The target is bacterial leucyl/phenylalanyl-tRNA--protein transferase: MRPIQRIRDEDGIPVSPARVLRSYMERCFPMSDHREGKIFWVRPTERAIITWDCYRIPRSLRRSLKKTTLRFTTDVAFGAVIEACAARHETWISHDIEQLFRQLHNIGLAHSVEAWDEAGRLVGGIYGLVVGGIFAGESMFHLETGAGKMCIVALIEHLQSLGFSALDCQQQTPHMEMFGAQLIRDDVYSMMVASSTPPGGWDESRFPAHPG

The starting design is a 76-residue minibinder: MSEELKEKFVEKLDEFIEENKGKPYLGYYLVILLQIVGKVQTEEELDELFDKLKEFVKLYEAGKKEEAEKIIKSLQ

In silico complex, binder last:
Amino acid sequence: MRPIQRIRDEDGIPVSPARVLRSYMERCFPMSDHREGKIFWVRPTERAIITWDCYRIPRSLRRSLKKTTLRFTTDVAFGAVIEACAARHETWISHDIEQLFRQLHNIGLAHSVEAWDEAGRLVGGIYGLVVGGIFAGESMFHLETGAGKMCIVALIEHLQSLGFSALDCQQQTPHMEMFGAQLIRDDVYSMMVASSTPPGGWDESRFPAHPG
Amino acid sequence: MSEELKEKFVEKLDEFIEENKGKPYLGYYLVILLQIVGKVQTEEELDELFDKLKEFVKLYEAGKKEEAEKIIKSLQ
Repeated sequence: MRPIQRIRDEDGIPVSPARVLRSYMERCFPMSDHREGKIFWVRPTERAIITWDCYRIPRSLRRSLKKTTLRFTTDVAFGAVIEACAARHETWISHDIEQLFRQLHNIGLAHSVEAWDEAGRLVGGIYGLVVGGIFAGESMFHLETGAGKMCIVALIEHLQSLGFSALDCQQQTPHMEMFGAQLIRDDVYSMMVASSTPPGGWDESRFPAHPG
Repeated sequence: MSEELKEKFVEKLDEFIEENKGKPYLGYYLVILLQIVGKVQTEEELDELFDKLKEFVKLYEAGKKEEAEKIIKSLQ
């Protein structure tokens, strides 16, 4: 087995899982501009956040959830989910970022939700990181219409059952706004994280088999 | 925290992760630590935090969750 090379940011400073975790608590997260790109750090001035009092499921999605033959799991295929997210035409997920998040998954802080079709193919997913009592949704993908949104519903239901306070969507998009996401300033986000209660673990047995 | 203390924190956190690699609740321990470390202002306070966290982990892994929770309350 070849030795693992150290990951370094664009300034040559080492990046470990510990540094990523520390950076998230300071509201900084890593990005790259392509798969082989170097890591740079971003601190947004605002974020789109779904709190449970604002959360709603669009009626059409609720009907689709009742009819779907998709199956949903958590933490079954984290590697496949992040790879699929990184395969998009324009990606901020470099190989280095992927490796860091695989390590964060192995220590129990990065998690995934998967959507599977009847043939057992992965057709949607979302992954993210635990930040105090808030879950930071990092990226998602879908290969079938609605599969990604259904993963969001399954994720939020699971977060609620575990005692999380909110889902951090990072960017406000029309899709996130439909779920009730609201823009929150960085200082408000900082207070939300500081006052949140960390859940006692990612108990997969509480994951909803039939979200919605 | 100063930039020097932040760097020492990352080093100690990396060591803690490696020492506890493979434990099923490692993520929970890390979330607790990250919520508390913001109050730390000195290297001595940082050392004490990690010493208490190691004691917490020992008790929690032994199934002594009520005793472990007393350690965490003393840090808050």

On one side of the site, a target helix presents nonpolar Ala18, Leu21 and Met25 beside charged Arg19, Arg22 and Glu26. On the other, target Ile107, Leu109, Val130 and the loop around Pro198 form a largely hydrophobic surface. The binder lays its first helix mainly along the former and its second across both. All structures and effects described here are computed predictions, not measurements. Each mutant is compared with the template, the best design up to that point.

The first mutant changes binder Asp14 to Thr, Ile17 to Glu and Leu30 to Val, and predicted binding is far weaker. In the template, Asp14 hydrogen-bonds to target Ser16, while Ile17 and Leu30 meet target Ile107. The mutant cannot be placed reliably, so contacts cannot explain the loss, although a carboxylate is a poor match for a hydrophobic patch.

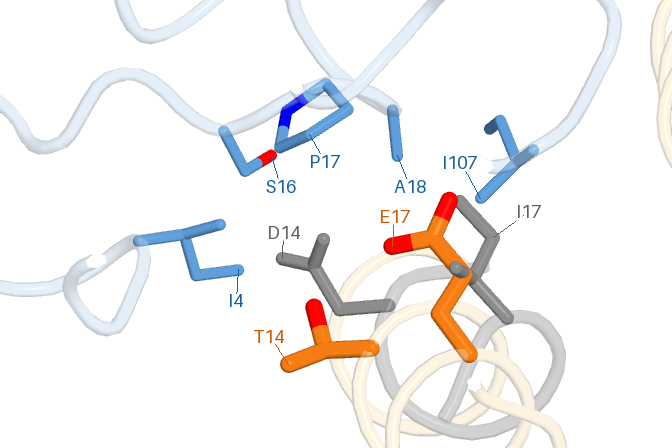
Binder Ile17 to Glu and Asp14 to Thr, with old side chains in gray, new ones in orange and target residues, including Ser16, Ala18 and Ile107, in blue. The close-ups each come from a single predicted structure, whose polar contacts are dashed; the description keeps to bonds found in a majority of the models.

Binder Leu53 to Met is favored by the calculation and enters the template. Neither residue makes a lasting contact with the target from this position in the third helix, and binder Lys6 loses its contact with target Arg22. The interface does not explain the gain, which may arise within the binder's own fold.

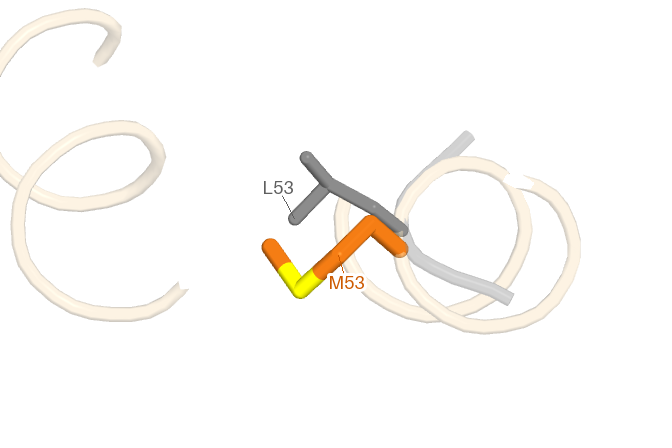
Binder Leu53 to Met, with no target residue near enough to be drawn.

With binder Ile17 to Val and Gln35 to Asn, predicted affinity decreases sharply. Each side chain is one carbon smaller. Val17 leaves target Ala18 and only grazes Ile107, while Asn35 lacks the hydrogen bonds that Gln35 makes to the target backbone at Val193 and Ser196. Lost reach at either position could be responsible.

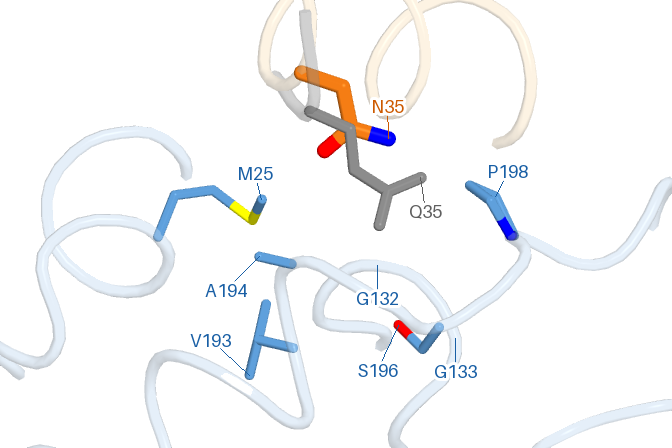
Binder Gln35 to Asn near target Met25, Val193, Ser196 and Pro198.

Combining binder Val31 to Tyr with Gln35 to Gly gives weaker predicted binding. Tyr31 reaches target Leu109, Val130, Pro199 and Gly201 and hydrogen-bonds to His111, but Gly35 gives up the glutamine's hydrogen bonds. The binder shifts, and its Ile17 and Leu34 part from target Ala18 and Met25, respectively. The new aromatic contacts apparently do not repay these losses.

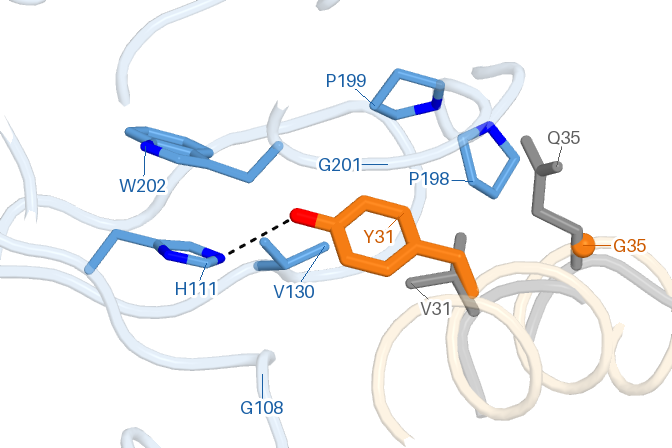
Binder Val31 to Tyr and Gln35 to Gly near target His111, Val130 and Pro198, with the old binder laid onto the new pose.

The calculation strongly disfavors binder Leu13 to Trp, Asp14 to Met and Tyr25 to Thr together. In the template, Leu13 and Asp14 rest against target Ala18, and the loop residue Tyr25 just brushes target Gly200. No dependable binding mode emerges for the mutant, so crowding by tryptophan and loss of the aspartate's hydrogen bond remain conjectures.

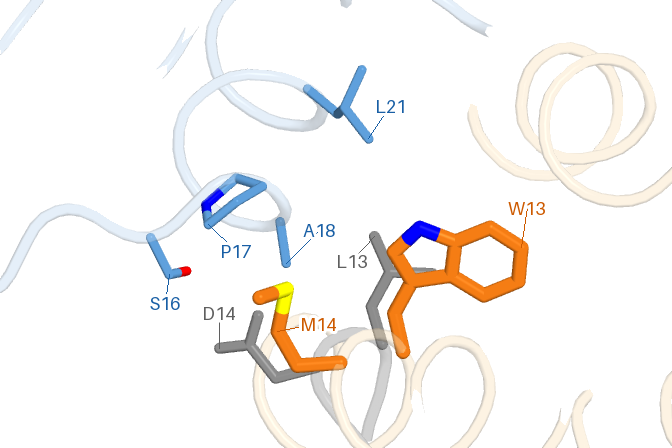
Binder Asp14 to Met and Leu13 to Trp near target Ser16, Ala18 and Leu21, with the mutant laid onto the template's pose.

Binder Leu34 to Met leaves predicted affinity essentially unchanged and is not retained. Methionine covers target Leu21 and Met25 as leucine does, suggesting that either hydrophobic chain suits this spot. Added contacts elsewhere, including binder Val37 with target Met25, bring no evident benefit.

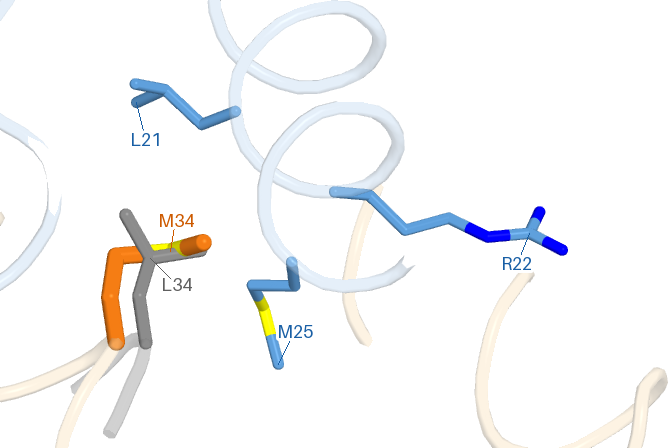
Binder Leu34 to Met beside target Leu21, Arg22 and Met25.

For binder Gly27 to Pro with Leu34 to Ala, predicted binding is stronger, and both mutations are carried forward. Gly27 makes a backbone hydrogen bond to target Ile107, whereas the proline ring lies against target Ile107, Gly108 and Leu109. Binder Tyr28 gains a hydrogen bond to target His111, and binder Asp14 gains one to the backbone of target Ala18. Against this, Ala34 scarcely reaches target Leu21 and Met25, and binder Leu26 and Leu30 leave target Ile107. The second helix may be better seated overall, but neither mutation can be credited alone.

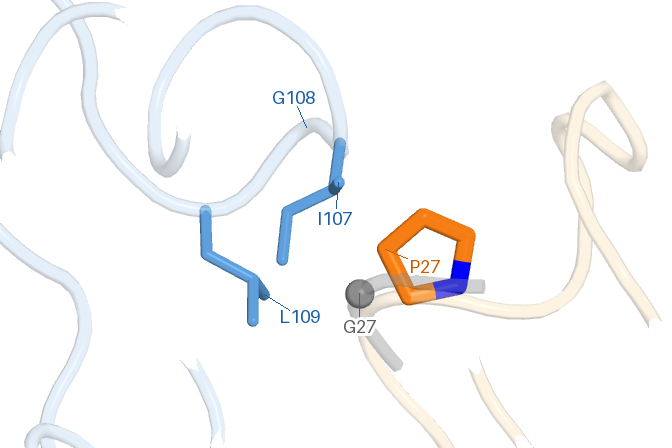
Binder Gly27 to Pro beside target Ile107, Gly108 and Leu109.

Reverting binder Pro27 to Gly while changing Gln35 to Met has little effect on predicted binding, so the template stands. Glycine recovers the backbone hydrogen bond to target Ile107. Met35 lies against target Met25, Gly132 and Pro198 without the glutamine's hydrogen bonds. Polar and nonpolar contacts are traded in opposite directions at the two positions and may roughly balance.

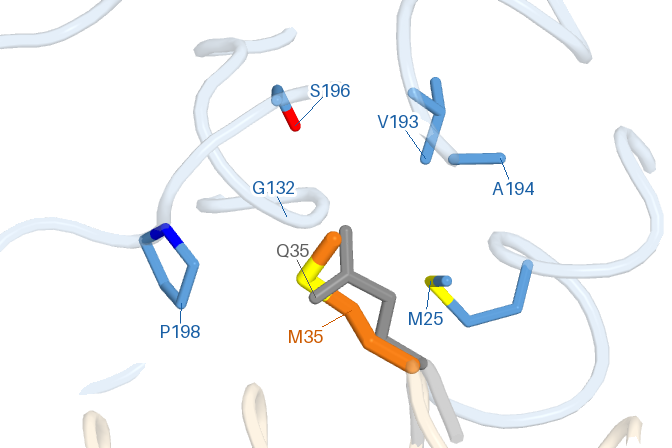
Binder Gln35 to Met among target Met25, Gly132, Val193 and Pro198.

Binder Glu18 to Val is neither favored nor disfavored by the calculation and is set aside. The glutamate has no persistent partner, and valine only skims target Met1, as fits a position at the margin of the interface.

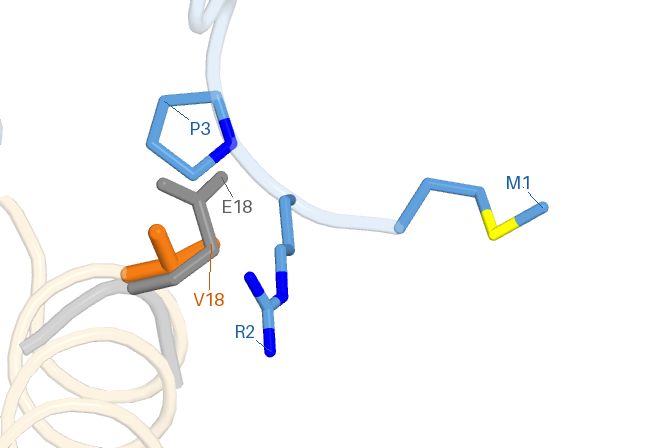
Binder Glu18 to Val near target Met1, Arg2 and Pro3.

When binder Lys6 to Arg, Glu7 to Lys and Asp14 to Thr are combined, predicted affinity decreases. Arg6 preserves the salt bridge to target Glu26 but not the contact with target Arg22, and Lys7 finds no steady partner. Thr14 loses the hydrogen bonds to target Ser16 and the Ala18 backbone. Aspartate suits the exposed amides at the start of a helix, so its removal is a plausible cause, though not an isolated one.

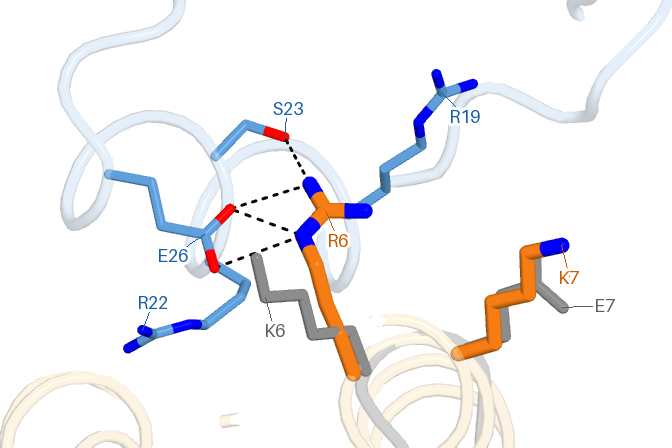
Binder Lys6 to Arg and Glu7 to Lys near target Arg19, Arg22 and Glu26.

Binder Ile17 to Val, now alone, makes predicted binding far weaker. Firm contact with target Ile107 becomes marginal, and nearby binder Asp14 loses both its packing and its hydrogen bond at target Ala18. A single methyl group thus appears to help seat the first helix. This mutation may also account for much of the earlier loss in combination with Asn35.

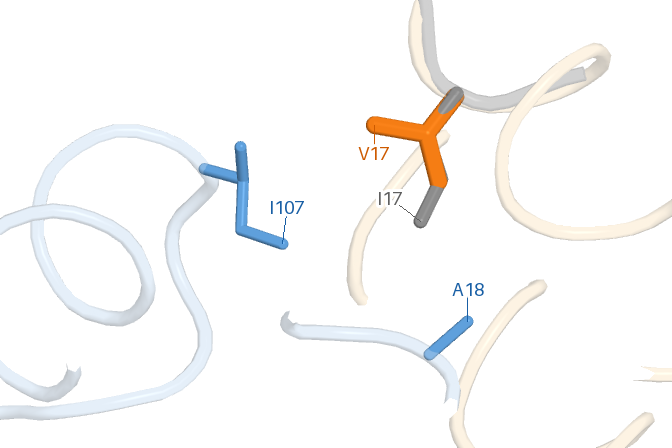
Binder Ile17 to Val beside target Ala18 and Ile107.

With binder Glu15 to Lys, Lys21 to Met and Ala34 to Leu, predicted affinity increases, and this mutant becomes the template. Position 15 stays out of the interface. Met21, in the loop after the first helix, reaches target Asn106 and Ile107, where lysine has no lasting contact, and Leu34 again covers target Leu21 and Met25. Greater hydrophobic burial at either or both places probably underlies the gain.

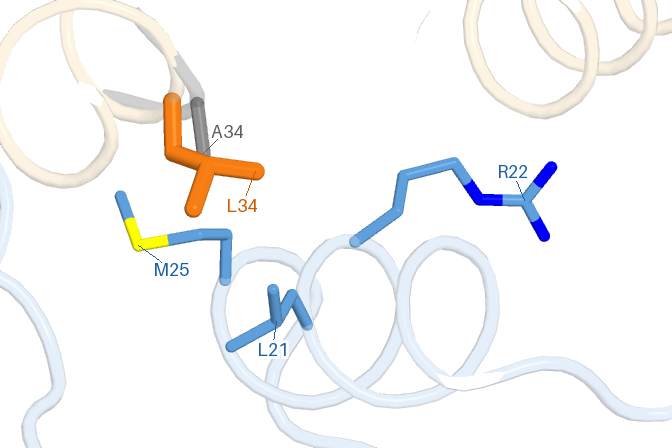
Binder Ala34 to Leu beside target Leu21, Arg22 and Met25.

Binder Lys6 to Ile with Val10 to Arg is strongly disfavored by the calculation. Ile6 disengages, forfeiting the salt bridge to target Glu26. Val10 nestles among target Ala18, Arg19 and Arg22, whereas Arg10 retains only Arg19 and brings a like charge close to it. Both mutations seem to spoil the electrostatic match to this helix.

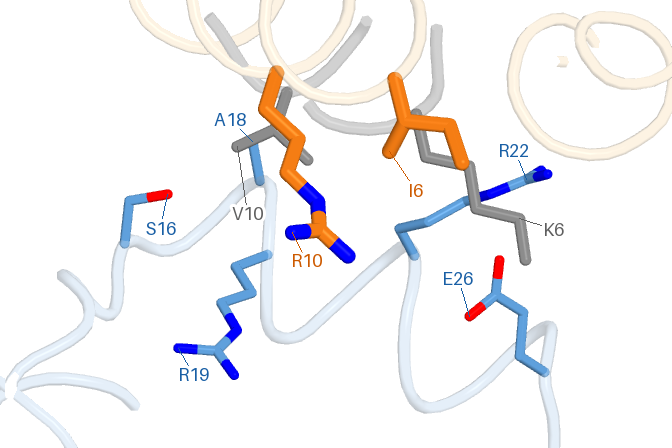
Binder Val10 to Arg and Lys6 to Ile near target Ala18, Arg19, Arg22 and Glu26.

The mutant carrying binder Phe9 to Lys, Glu18 to His and Ile32 to Gln shows a large decrease in predicted affinity. Phe9 rests on target Arg22, but Lys9 does not, and the salt bridge from binder Lys6 to target Glu26 disappears. His18 remains uninvolved, and Gln32 still meets target Pro198. Replacing an aromatic ring with a cation near arginine is the likeliest cause, though the three mutations are not separated.

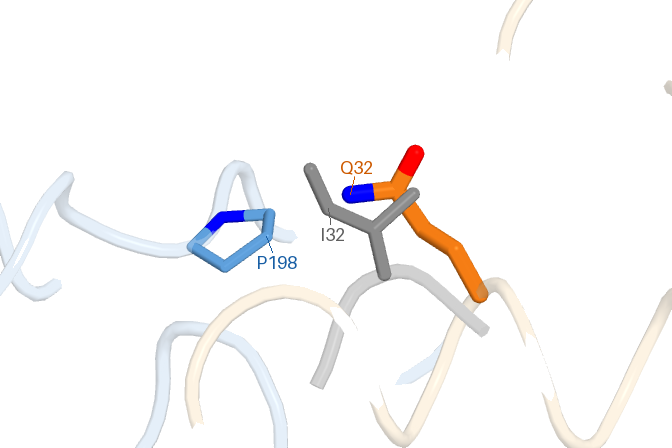
Binder Ile32 to Gln beside target Pro198.

Binder Pro27 to Gly, Leu34 to Ile and Gln35 to Lys together leave predicted binding about the same and are not adopted. Gly27 again hydrogen-bonds to target Ile107, and Ile34 keeps the contacts with target Leu21 and Met25. Lys35 donates hydrogen bonds to the target backbone at Ala194 and Ser196, suggesting that another long donor can stand in for glutamine.

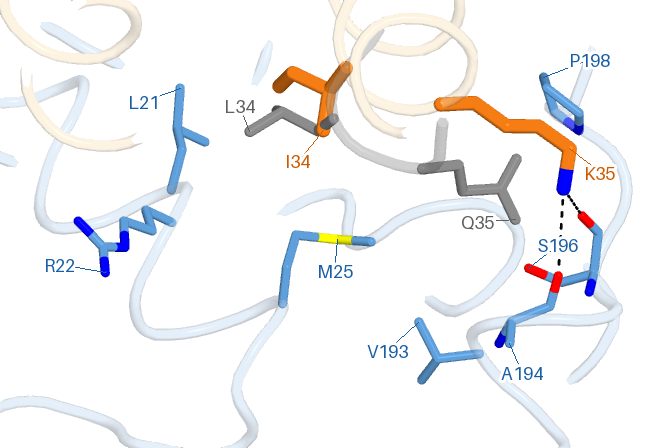
Binder Gln35 to Lys and Leu34 to Ile near target Leu21, Met25, Ala194 and Ser196.

Changing binder Leu30 to Lys makes predicted binding much weaker. Leu30 has no steady target contact in this template, and Lys30 merely grazes target Leu109, so direct contacts explain little. However, binder Lys6, Phe9 and Pro27 all lose packing against the target. The leucine may support the arrangement of the binder's helices, which a charged side chain could disturb.

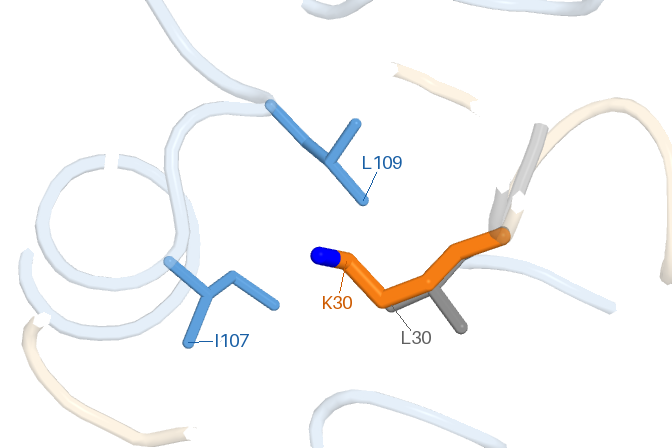
Binder Leu30 to Lys near target Ile107 and Leu109.

The best design overall has the sequence: MSEELKEKFVEKLDKFIEENMGKPYLPYYLVILLQIVGKVQTEEELDELFDKMKEFVKLYEAGKKEEAEKIIKSLQ

It differs from the start by Glu15 to Lys, Lys21 to Met, Gly27 to Pro and Leu53 to Met, with Leu34 restored. Its predicted binding is far stronger than that of the starting design, and its interface is modelled with confidence.

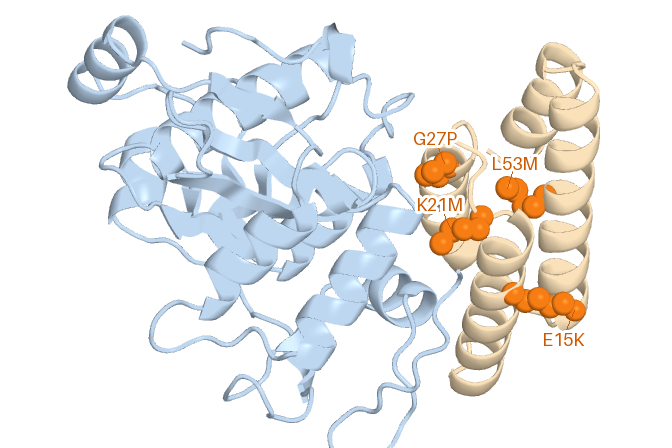
The final complex, with the target in pale blue, the binder in pale orange and side chains that differ from the start as orange spheres.

For this target, the predictions favor a first binder helix with Ile17 against target Ile107, where even valine is too small. On evidence from combined mutations, they also favor keeping binder Lys6 opposite target Glu26, aromatic Phe9 on target Arg22, aliphatic Val10 and Leu13 over target Ala18, and Asp14 hydrogen-bonded to target Ser16. Further along, the preferred binder places Met21 and Pro27 around target Ile107, Tyr28 and Val31 over target Leu109 and Val130, and Met53 away from the interface. Some latitude appears at binder position 27 (proline or glycine), position 34 (leucine, methionine or isoleucine) and position 35 (a long side chain such as glutamine, lysine or methionine). The predictions argue against shortening binder Ile17 or putting lysine at position 30 and, less conclusively, against removing Asp14 or placing positive charge at positions 9 and 10 beside the target's arginines.